# Editing an antibody Fv against a ferredoxin

The target is ferredoxin from Halanaerobiaceae.

Target sequence (residues cited without a prefix): MANPEDKFPENVRGPFFVDEGCISCGLCMEKAPYNFTFTVGDKHAIVNKQPETEEEQEQCMEALKSCPVDAIGFQ

Starting Fv (heavy chain H: and light chain L:, each numbered sequentially): VH: EVQLVESGGGLVQPGGSLRLSCAASGFTDDTYIIHWVRQAPGKGLEWVASILPIVGRTSYADSVKGRFTISADTSKNTAYLQMNSLRAEDTAVYYCARAGRESRGSGLAYWGQGTLVTVSS VL: DIQMTQSPSSLSASVGDRVTITCRASQSILRLLAWYQQKPGKAPKLLIYSATSLQSGVPSRFSGSRSGTDFTLTISSLQPEDFATYYCQQRSRGKGVLFTFGQGTKVEIK

Here is the predicted structure of the unmutated complex.
């Protein structure tokens, strides 16, 4: 389970976050393309927009559930 | 029932090639990482390579970069380790392994039985 | 590269003893550490994941702890089936998935 104490500072404020366990695989951007992006240099993913629609919320939850290293959390 | 089964080990001369297979069954998702870990006789465990098949991302230990290639065929639930330019120090039991969902990709809960690769003249 | 220093390399103990094995990471690895037991001729068996979490089916006499970059596996009361070799293993932070195993600790009967 992702740890809020280890979340990246570049995440926009809100319930979804990416933590320091991220491996930069890009899967979360395939699942929730409006809400996740890479930082400069593709060092890791971040949440760049919290979900604003029901569709985006479902996509972010799918990104969380499918992350192979459980680096996406919800608080 | 979850299983991983390695195959393809054997005796090969230095400079030769061998392809290992890791057949998976009983897993219900496709967002997992498959790993190869080897153990030389009487020695410790050494991680070799990893693949995340859904996006095709791979990682290699420095000791095998440029010589080994990990791949996967998701339609067969099988990962492969192509080993080229084999050296005596590659002699080991080769395991495939996968993490449990809850371990964040770090705890390898599932292991095969291992397949022996012997590189000798 | 992250180095894992596992100690001791071997120890002798009696049934009922408390056994402690340590791994130190050369830099922060968060809680991305696992402990394994291996018996001769067998694949490793996961004991502890995420530094402190007990794998399903593993006896409660096994526990893991973390203090910064220092990680400890404890067997509270050694049983005859616990004579084996133990390994720690870290998962990398950052791009890619890279593992490093400790050198191993052989636990032998005294």
């Amino acid at each position: 389970m992702a740890n809020p104490e280890d979340k990246f500072p570049e995440n926009v404020r809100g319930p979804f976050f990416v933590d320091e366990g991220c491996i930069s695989c890009g899967l979360c951007m395939e699942k929730a393309p409006y809400n996740f992006t890479f930082t400069v240099g593709d060092k890791h993913a971040i949440v760049n927009k919290q979900p604003e629609t029901e569709e985006e919320q479902e996509q972010c939850m799918e990104a969380l559930k499918s992350c192979p290293v459980d680096a996406i959390g919800f608080q | 029932e979850v299983q991983l089964v390695e195959s393809g080990g054997g005796l090969v001369q230095p400079g030769g090639s061998l392809r290992l297979s890791c057949a998976a069954s009983g897993f219900t998702d496709d967002t997992y990482i498959i790993h190869w870990v080897r153990q030389a006789p009487g020695k410790g465990l050494e991680w070799v390579a990893s693949i995340l098949p859904i996006v095709g991302r791979t990682s290699y230990a420095d000791s095998v970069k440029g010589r080994f290639t990990i791949s996967a065929d998701t339609s067969k639930n099988t990962a492969y380790l192509q080993m080229n330019s084999l050296r005596a120090e590659d002699t080991a039991v080769y395991y495939c392994a996968r993490a449990g969902r809850e371990s964040r990709g770090s705890g390898l809960a599932y292991w095969g039985q291992g397949t022996l690769v012997t590189v000798s003249s | 590269d992250i180095q894992m220093t596992q100690s001791p390399s071997s120890l002798s103990a009696s049934v009922g003893d408390r056994v402690t094995i340590t791994c130190r990471a050369s830099q922060s690895i968060l809680r991305l550490l696992a402990w394994y037991q291996q018996k001769p001729g067998k694949a490793p068996k996961l004991l502890i994941y995420s530094a402190t979490s007990l794998q399903s089916g593993v006896p409660s006499r096994f526990s893991g702890s973390r203090s910064g970059t220092d990680f400890t596996l404890t067997i509270s009361s050694l049983q005859p089936e616990d004579f084996a070799t133990y390994y720690c293993q870290q998962r990398s932070r950052g791009k890619g998935v890279l593992f490093t195993f400790g050198q191993g600790t052989k636990v032998e009967i005294k």

All structures and binding effects here are computed estimates that only experiments could confirm.

## Design 1

L:R31->S — predicted call: no difference. In CDR-L1, L:R31 forms a salt bridge with target D6. The short, neutral serine makes no lasting contact, while elsewhere H:R57 settles against C25. The bridge may contribute little, as is common for exposed charge pairs, or the new contact may offset its loss. The starting Fv remains the incumbent, the best design so far.

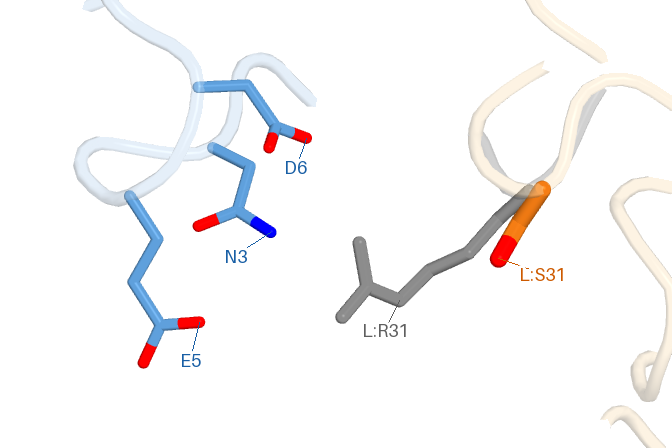
L:R31->S is shown with the old side chain in gray, the new one in orange, and target N3, E5 and D6 in blue. The close-ups each come from a single predicted structure, whose polar contacts are dashed; a bond that most other predictions lack is treated as absent in the text.

## Design 2

What L:G94->Y does to predicted binding is leave it about as it is. This CDR-L3 glycine only grazes C22 and I23, and tyrosine is just as loosely placed near K43 and H44. An aromatic ring generally helps when it buries surface, and this one apparently finds little to cover. The edit is not kept.

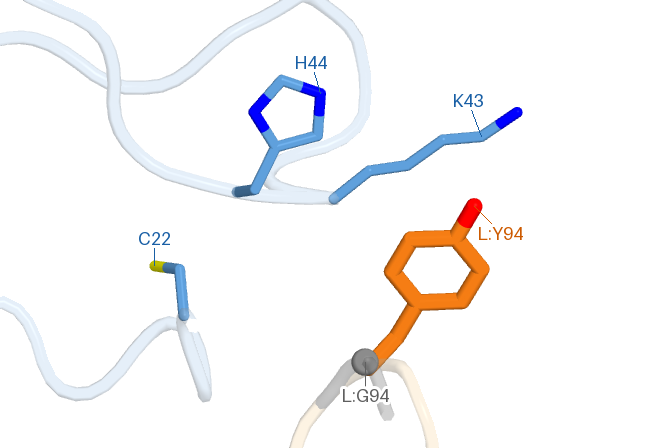
L:G94->Y is shown with target C22, K43 and H44.

## Design 3

Expected effect on affinity of H:R104->Q with L:R91->Y: strongly detrimental. In the incumbent, H:R104 of CDR-H3 lies against M1, V69 and D70, pairs with the charge of D19, and hydrogen-bonds to the backbone of V69 and D70. L:R91 of CDR-L3 bonds to the G21 backbone and leans on V69.

The variant cannot be placed reliably on the target, so its contacts are unknown. Removing both positive charges near an acidic surface is a plausible cause, but neither edit can be singled out. Both are discarded.

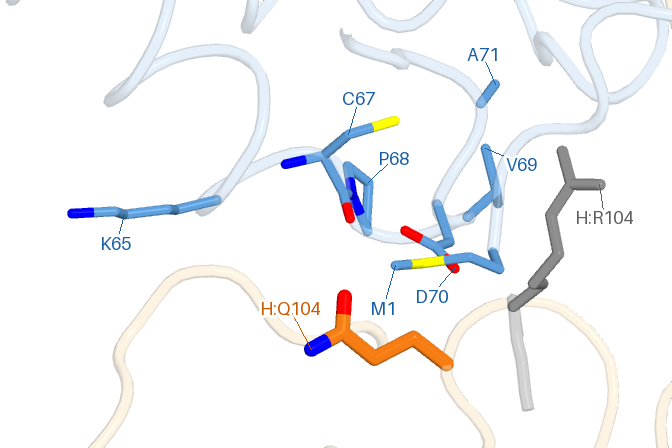
H:R104->Q is shown with target M1, K65 and C67 through A71.

## Design 4

H:R104->W with L:L30->N is expected to weaken binding. Tryptophan still covers M1 and D70, but gives up V69, the D19 salt bridge and the backbone hydrogen bonds. In CDR-L1, where leucine rests on E20, asparagine hydrogen-bonds to D6 and E20 and lies against D6. L:R91 also gains packing with G21. These additions seem too small to repay what the arginine supplies, although the pairing prevents a firm assignment. The incumbent stands.

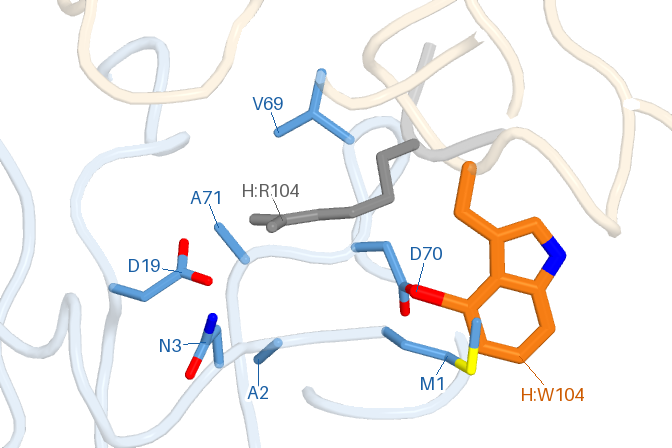
H:R104->W is shown with target residues including M1, D19, V69 and D70.

## Design 5

Versus the incumbent, the variant with H:R57->K and L:R91->K is predicted to be about an equally good binder. In CDR-H2, H:R57 only skims S24 and C25, whereas lysine sits against C25. L:K91 preserves the hydrogen bond to the G21 backbone but loses V69, suggesting that another cationic donor can serve here.

Meanwhile H:R104 leaves M1, D19 and the V69 backbone, instead meeting P68 and bonding to the backbone of K65 and C67. The changes roughly balance, and neither edit is retained.

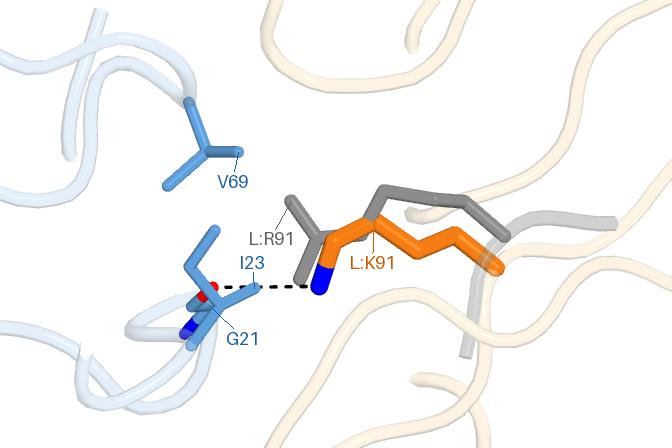
L:R91->K is shown with target G21, I23 and V69.

## Design 6

H:V55->T — computed call: no difference. Valine at this CDR-H2 position contacts L27 on a target helix, and threonine does the same. The two side chains are branched alike and similar in size, so shape may matter more here than a purely nonpolar surface. Valine stays.

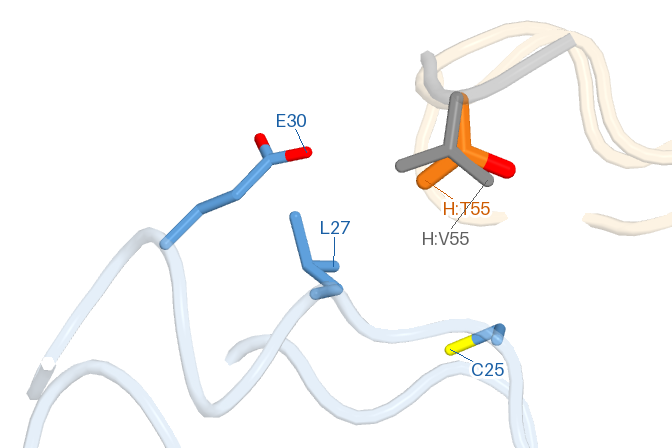
H:V55->T is shown with target C25, L27 and E30.

## Design 7

What H:G105->A and L:R93->N together do to modelled binding is strengthen it. The CDR-H3 position stays at the margin, with glycine brushing P68 and V69 and alanine brushing V69 and D70. In CDR-L3, the salt bridge from L:R93 to E20 gives way to an asparagine that bonds to the E20 backbone and fits against G21.

H:R104 moves from M1, D19 and the V69 backbone to P68 and the backbone of K65 and C67. The same shift brings no gain in Design 5, so it is unlikely to be the whole explanation. Alanine may stiffen its loop, or the shorter asparagine may suit the target backbone, but their contributions cannot be separated. Both edits enter the new incumbent.

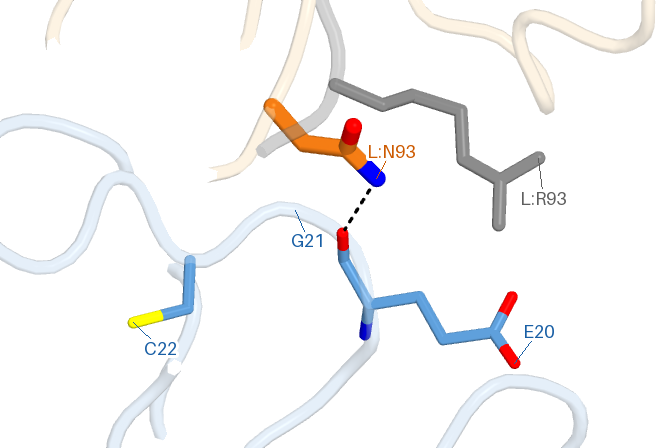
L:R93->N is shown with target E20, G21 and C22.

## Design 8

Predicted effect on affinity of H:R104->M: detrimental. Methionine reproduces the arginine's packing along P68, V69 and D70, but not its hydrogen bonds to the K65 and C67 backbone or its present salt bridge with D70. H:R101 picks up a bond to the K65 backbone. The lost polar contacts may contribute, though their cost could depend on how well the particular replacement fits. Arginine is retained.

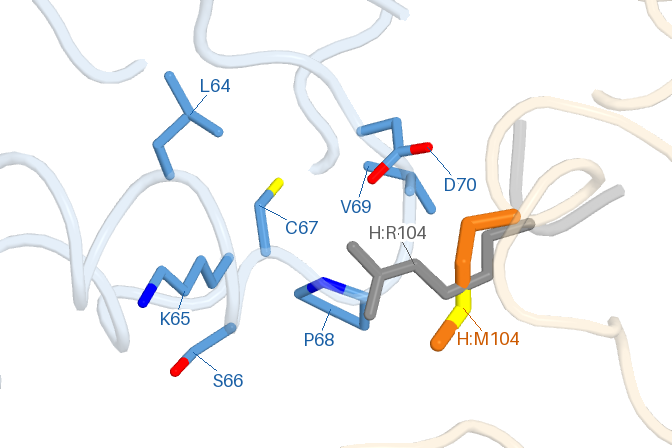
H:R104->M is shown with target L64 through D70.

## Design 9

H:R57->M is expected to improve binding. In the incumbent, this CDR-H2 arginine hydrogen-bonds to the S24 backbone. Methionine instead lies across I23 and C25, and covering this nonpolar patch with an uncharged side chain probably accounts for the gain.

CDR-L3 adjusts as well. L:K95 moves from D42 to S24, L:N93 loses its bond to the E20 backbone, and a backbone bond between L:G94 and C22 disappears. Despite those losses, this design becomes the incumbent.

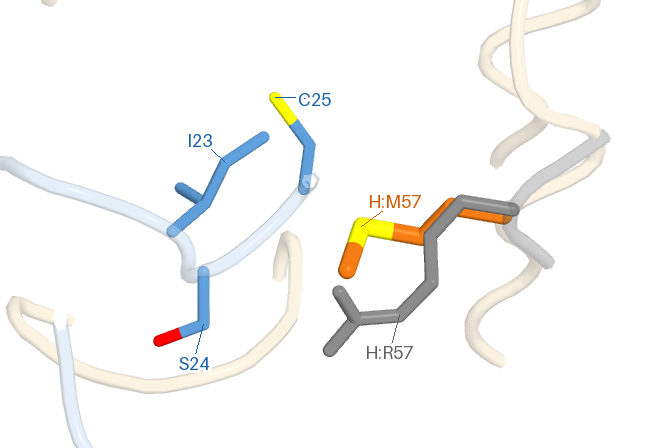
H:R57->M is shown with target I23, S24 and C25.

## Design 10

Versus the incumbent, the variant with H:R104->K and L:R91->Y is predicted to be much the weaker binder. Lysine keeps the positive charge, yet merely rests on D70, without the salt bridge, the backbone bonds or the contacts with P68 and V69. Tyrosine meets I23 and V69 but drops the bond to G21. The backbone bond between L:G96 and I23 also goes, while H:A105 closes in on V69.

Added packing apparently cannot replace this hydrogen-bond network. L:R91->Y also appears in Design 3, but each time with an H:R104 edit, so its own cost is uncertain. Neither edit is kept.

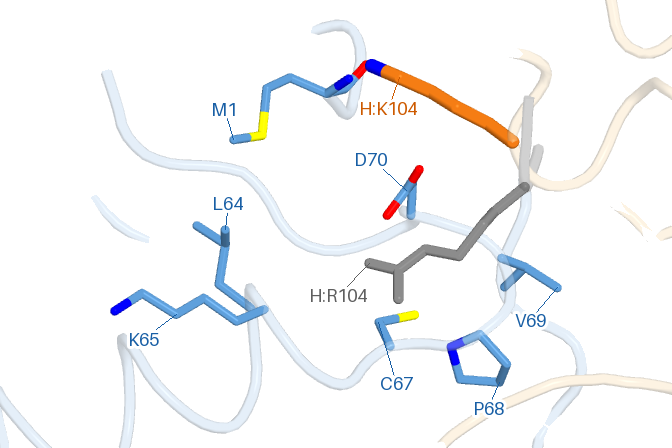
H:R104->K is shown with target M1, L64, K65 and C67 through D70.

## Design 11

H:M57->Y — predicted call: no difference. Tyrosine covers I23 and C25 as methionine does, supporting the idea that this patch accepts large, mostly nonpolar groups of different shapes. Elsewhere, H:R104 gains a bond to the S66 backbone, and L:N93 regains its contacts with E20 and G21. Against this, H:R104 loses its salt bridge with D70, and L:R31 loses those with E5 and D6. Methionine stays.

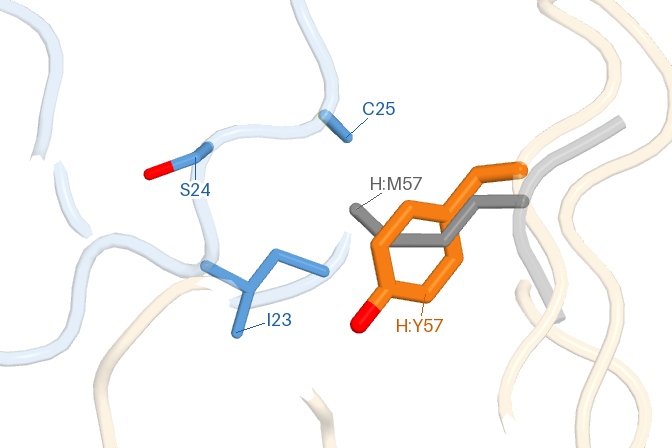
H:M57->Y is shown with target I23, S24 and C25.

## Design 12

What H:L52->R and L:K95->R do to computed binding is weaken it greatly. H:L52 of CDR-H2 nestles against C25 and P68. Arginine abandons both, touching S24 and bonding to the D42 backbone. In CDR-L3, the contact of L:K95 with S24 becomes a glancing approach to G41, and the whole Fv sits differently on the target.

A long, charged side chain at a nonpolar site is the likelier culprit, since the other edit is conservative, but neither is tested alone. Both are rejected.

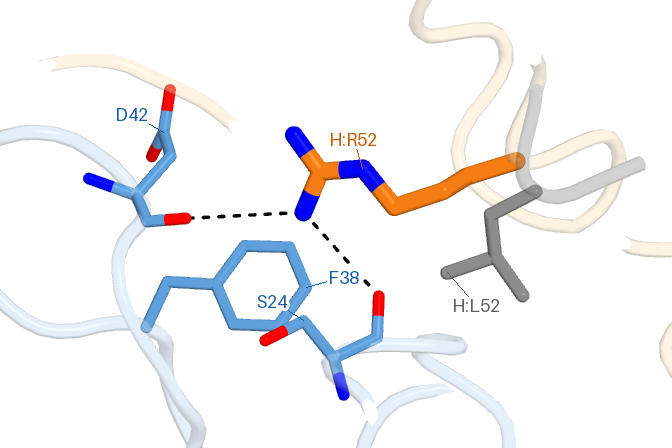
H:L52->R is shown with target S24, F38 and D42, with the old binder superimposed on the new pose.

## Design 13

Effect on affinity of H:R104->L: essentially none expected. Leucine holds the packing against P68, V69 and D70 while losing the D70 salt bridge and the bonds to the K65 and C67 backbone. Those polar contacts therefore seem dispensable in at least one setting.

Methionine touches the same residues in Design 8 and fares worse, a difference the contacts do not explain. Leucine's branched shape may fit better, or the intervening H:R57->M edit may matter. The incumbent keeps arginine.

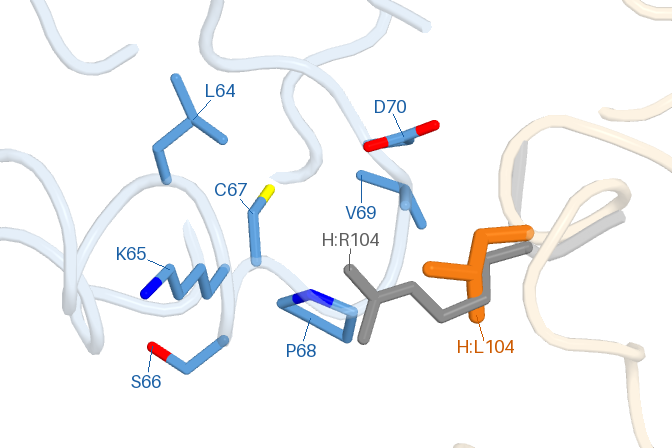
H:R104->L is shown with target L64 through D70.

## Design 14

H:R104->F with L:L30->P is expected to weaken binding severely. Like tryptophan in Design 4, phenylalanine lies against M1 and D70. It lacks the arginine's polar bonds and leaves P68 and V69. Proline scarcely reaches E20, where leucine makes contact, and may also distort CDR-L1. L:R91 shifts its packing from V69 to G21. Uncovering V69 from both chains could explain the loss, though either edit may be responsible. Neither is adopted.

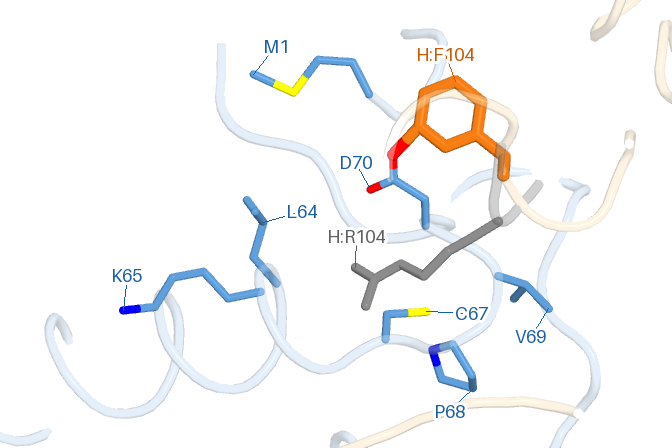
H:R104->F is shown with target M1, L64, K65 and C67 through D70.

## Design 15

Versus the incumbent, the variant with H:R104->G and L:R31->K is modelled as by far the weaker binder. Glycine has no side chain, and only a faint contact with D70 remains of the arginine's interactions. L:K31 keeps the salt bridge with E5 but loses the one with D6. Because Design 1 tolerates removing that light-chain charge altogether, glycine is the more probable cause, although it is not isolated here. The incumbent is unchanged.

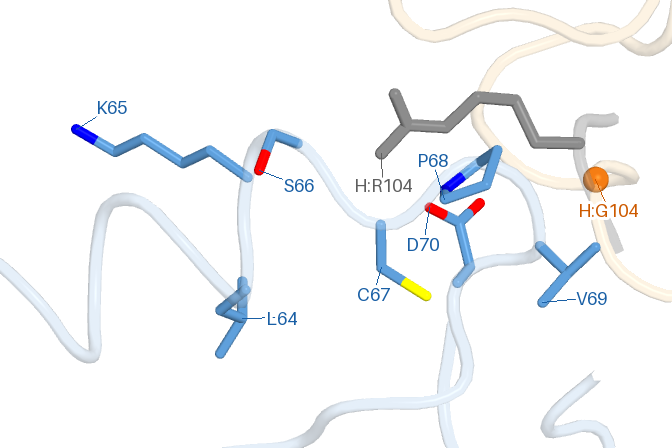
H:R104->G is shown with target L64 through D70.

## The resulting Fv

The best design overall is Design 9, which carries H:G105->A, L:R93->N and H:R57->M. It is predicted to bind far better than the starting Fv, and its interface is modelled with confidence.

Final sequence: VH: EVQLVESGGGLVQPGGSLRLSCAASGFTDDTYIIHWVRQAPGKGLEWVASILPIVGMTSYADSVKGRFTISADTSKNTAYLQMNSLRAEDTAVYYCARAGRESRASGLAYWGQGTLVTVSS VL: DIQMTQSPSSLSASVGDRVTITCRASQSILRLLAWYQQKPGKAPKLLIYSATSLQSGVPSRFSGSRSGTDFTLTISSLQPEDFATYYCQQRSNGKGVLFTFGQGTKVEIK

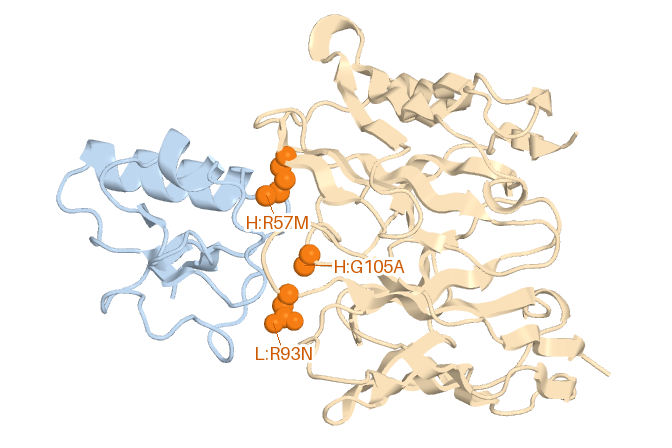
The whole final complex is shown with the target in pale blue, the binder in pale orange, and side chains that differ from the start as orange spheres.

## What this target wants from a binder

The predictions favor nonpolar coverage of target I23, C25, L27 and P68. H:I33 and H:L52 meet P68, H:L52 and H:M57 cover C25, and H:M57 and L:V97 cover I23. H:T31, H:I54 and H:V55 surround L27. Methionine or tyrosine suits H:57, and valine or threonine suits H:55.

They also favor a side chain at H:104 that follows P68, V69 and D70. Arginine does so while adding backbone hydrogen bonds and a salt bridge. Leucine does about as well, but methionine's poorer result shows that touching these residues is no guarantee.

On the light chain, the favored designs hold the target backbone at G21 through a cationic donor at L:91, and at I23 through the backbone of L:G96. Alanine at H:105 and asparagine at L:93 are favored as a pair. The charge at L:31 appears optional, and tyrosine at L:94 adds no evident benefit.

The predictions argue against arginine at H:52, tyrosine at L:91, asparagine or proline at L:30, and glycine, glutamine, lysine, phenylalanine or tryptophan at H:104. Each of these warnings comes from paired edits, so it is firmer for the pair than for either residue alone.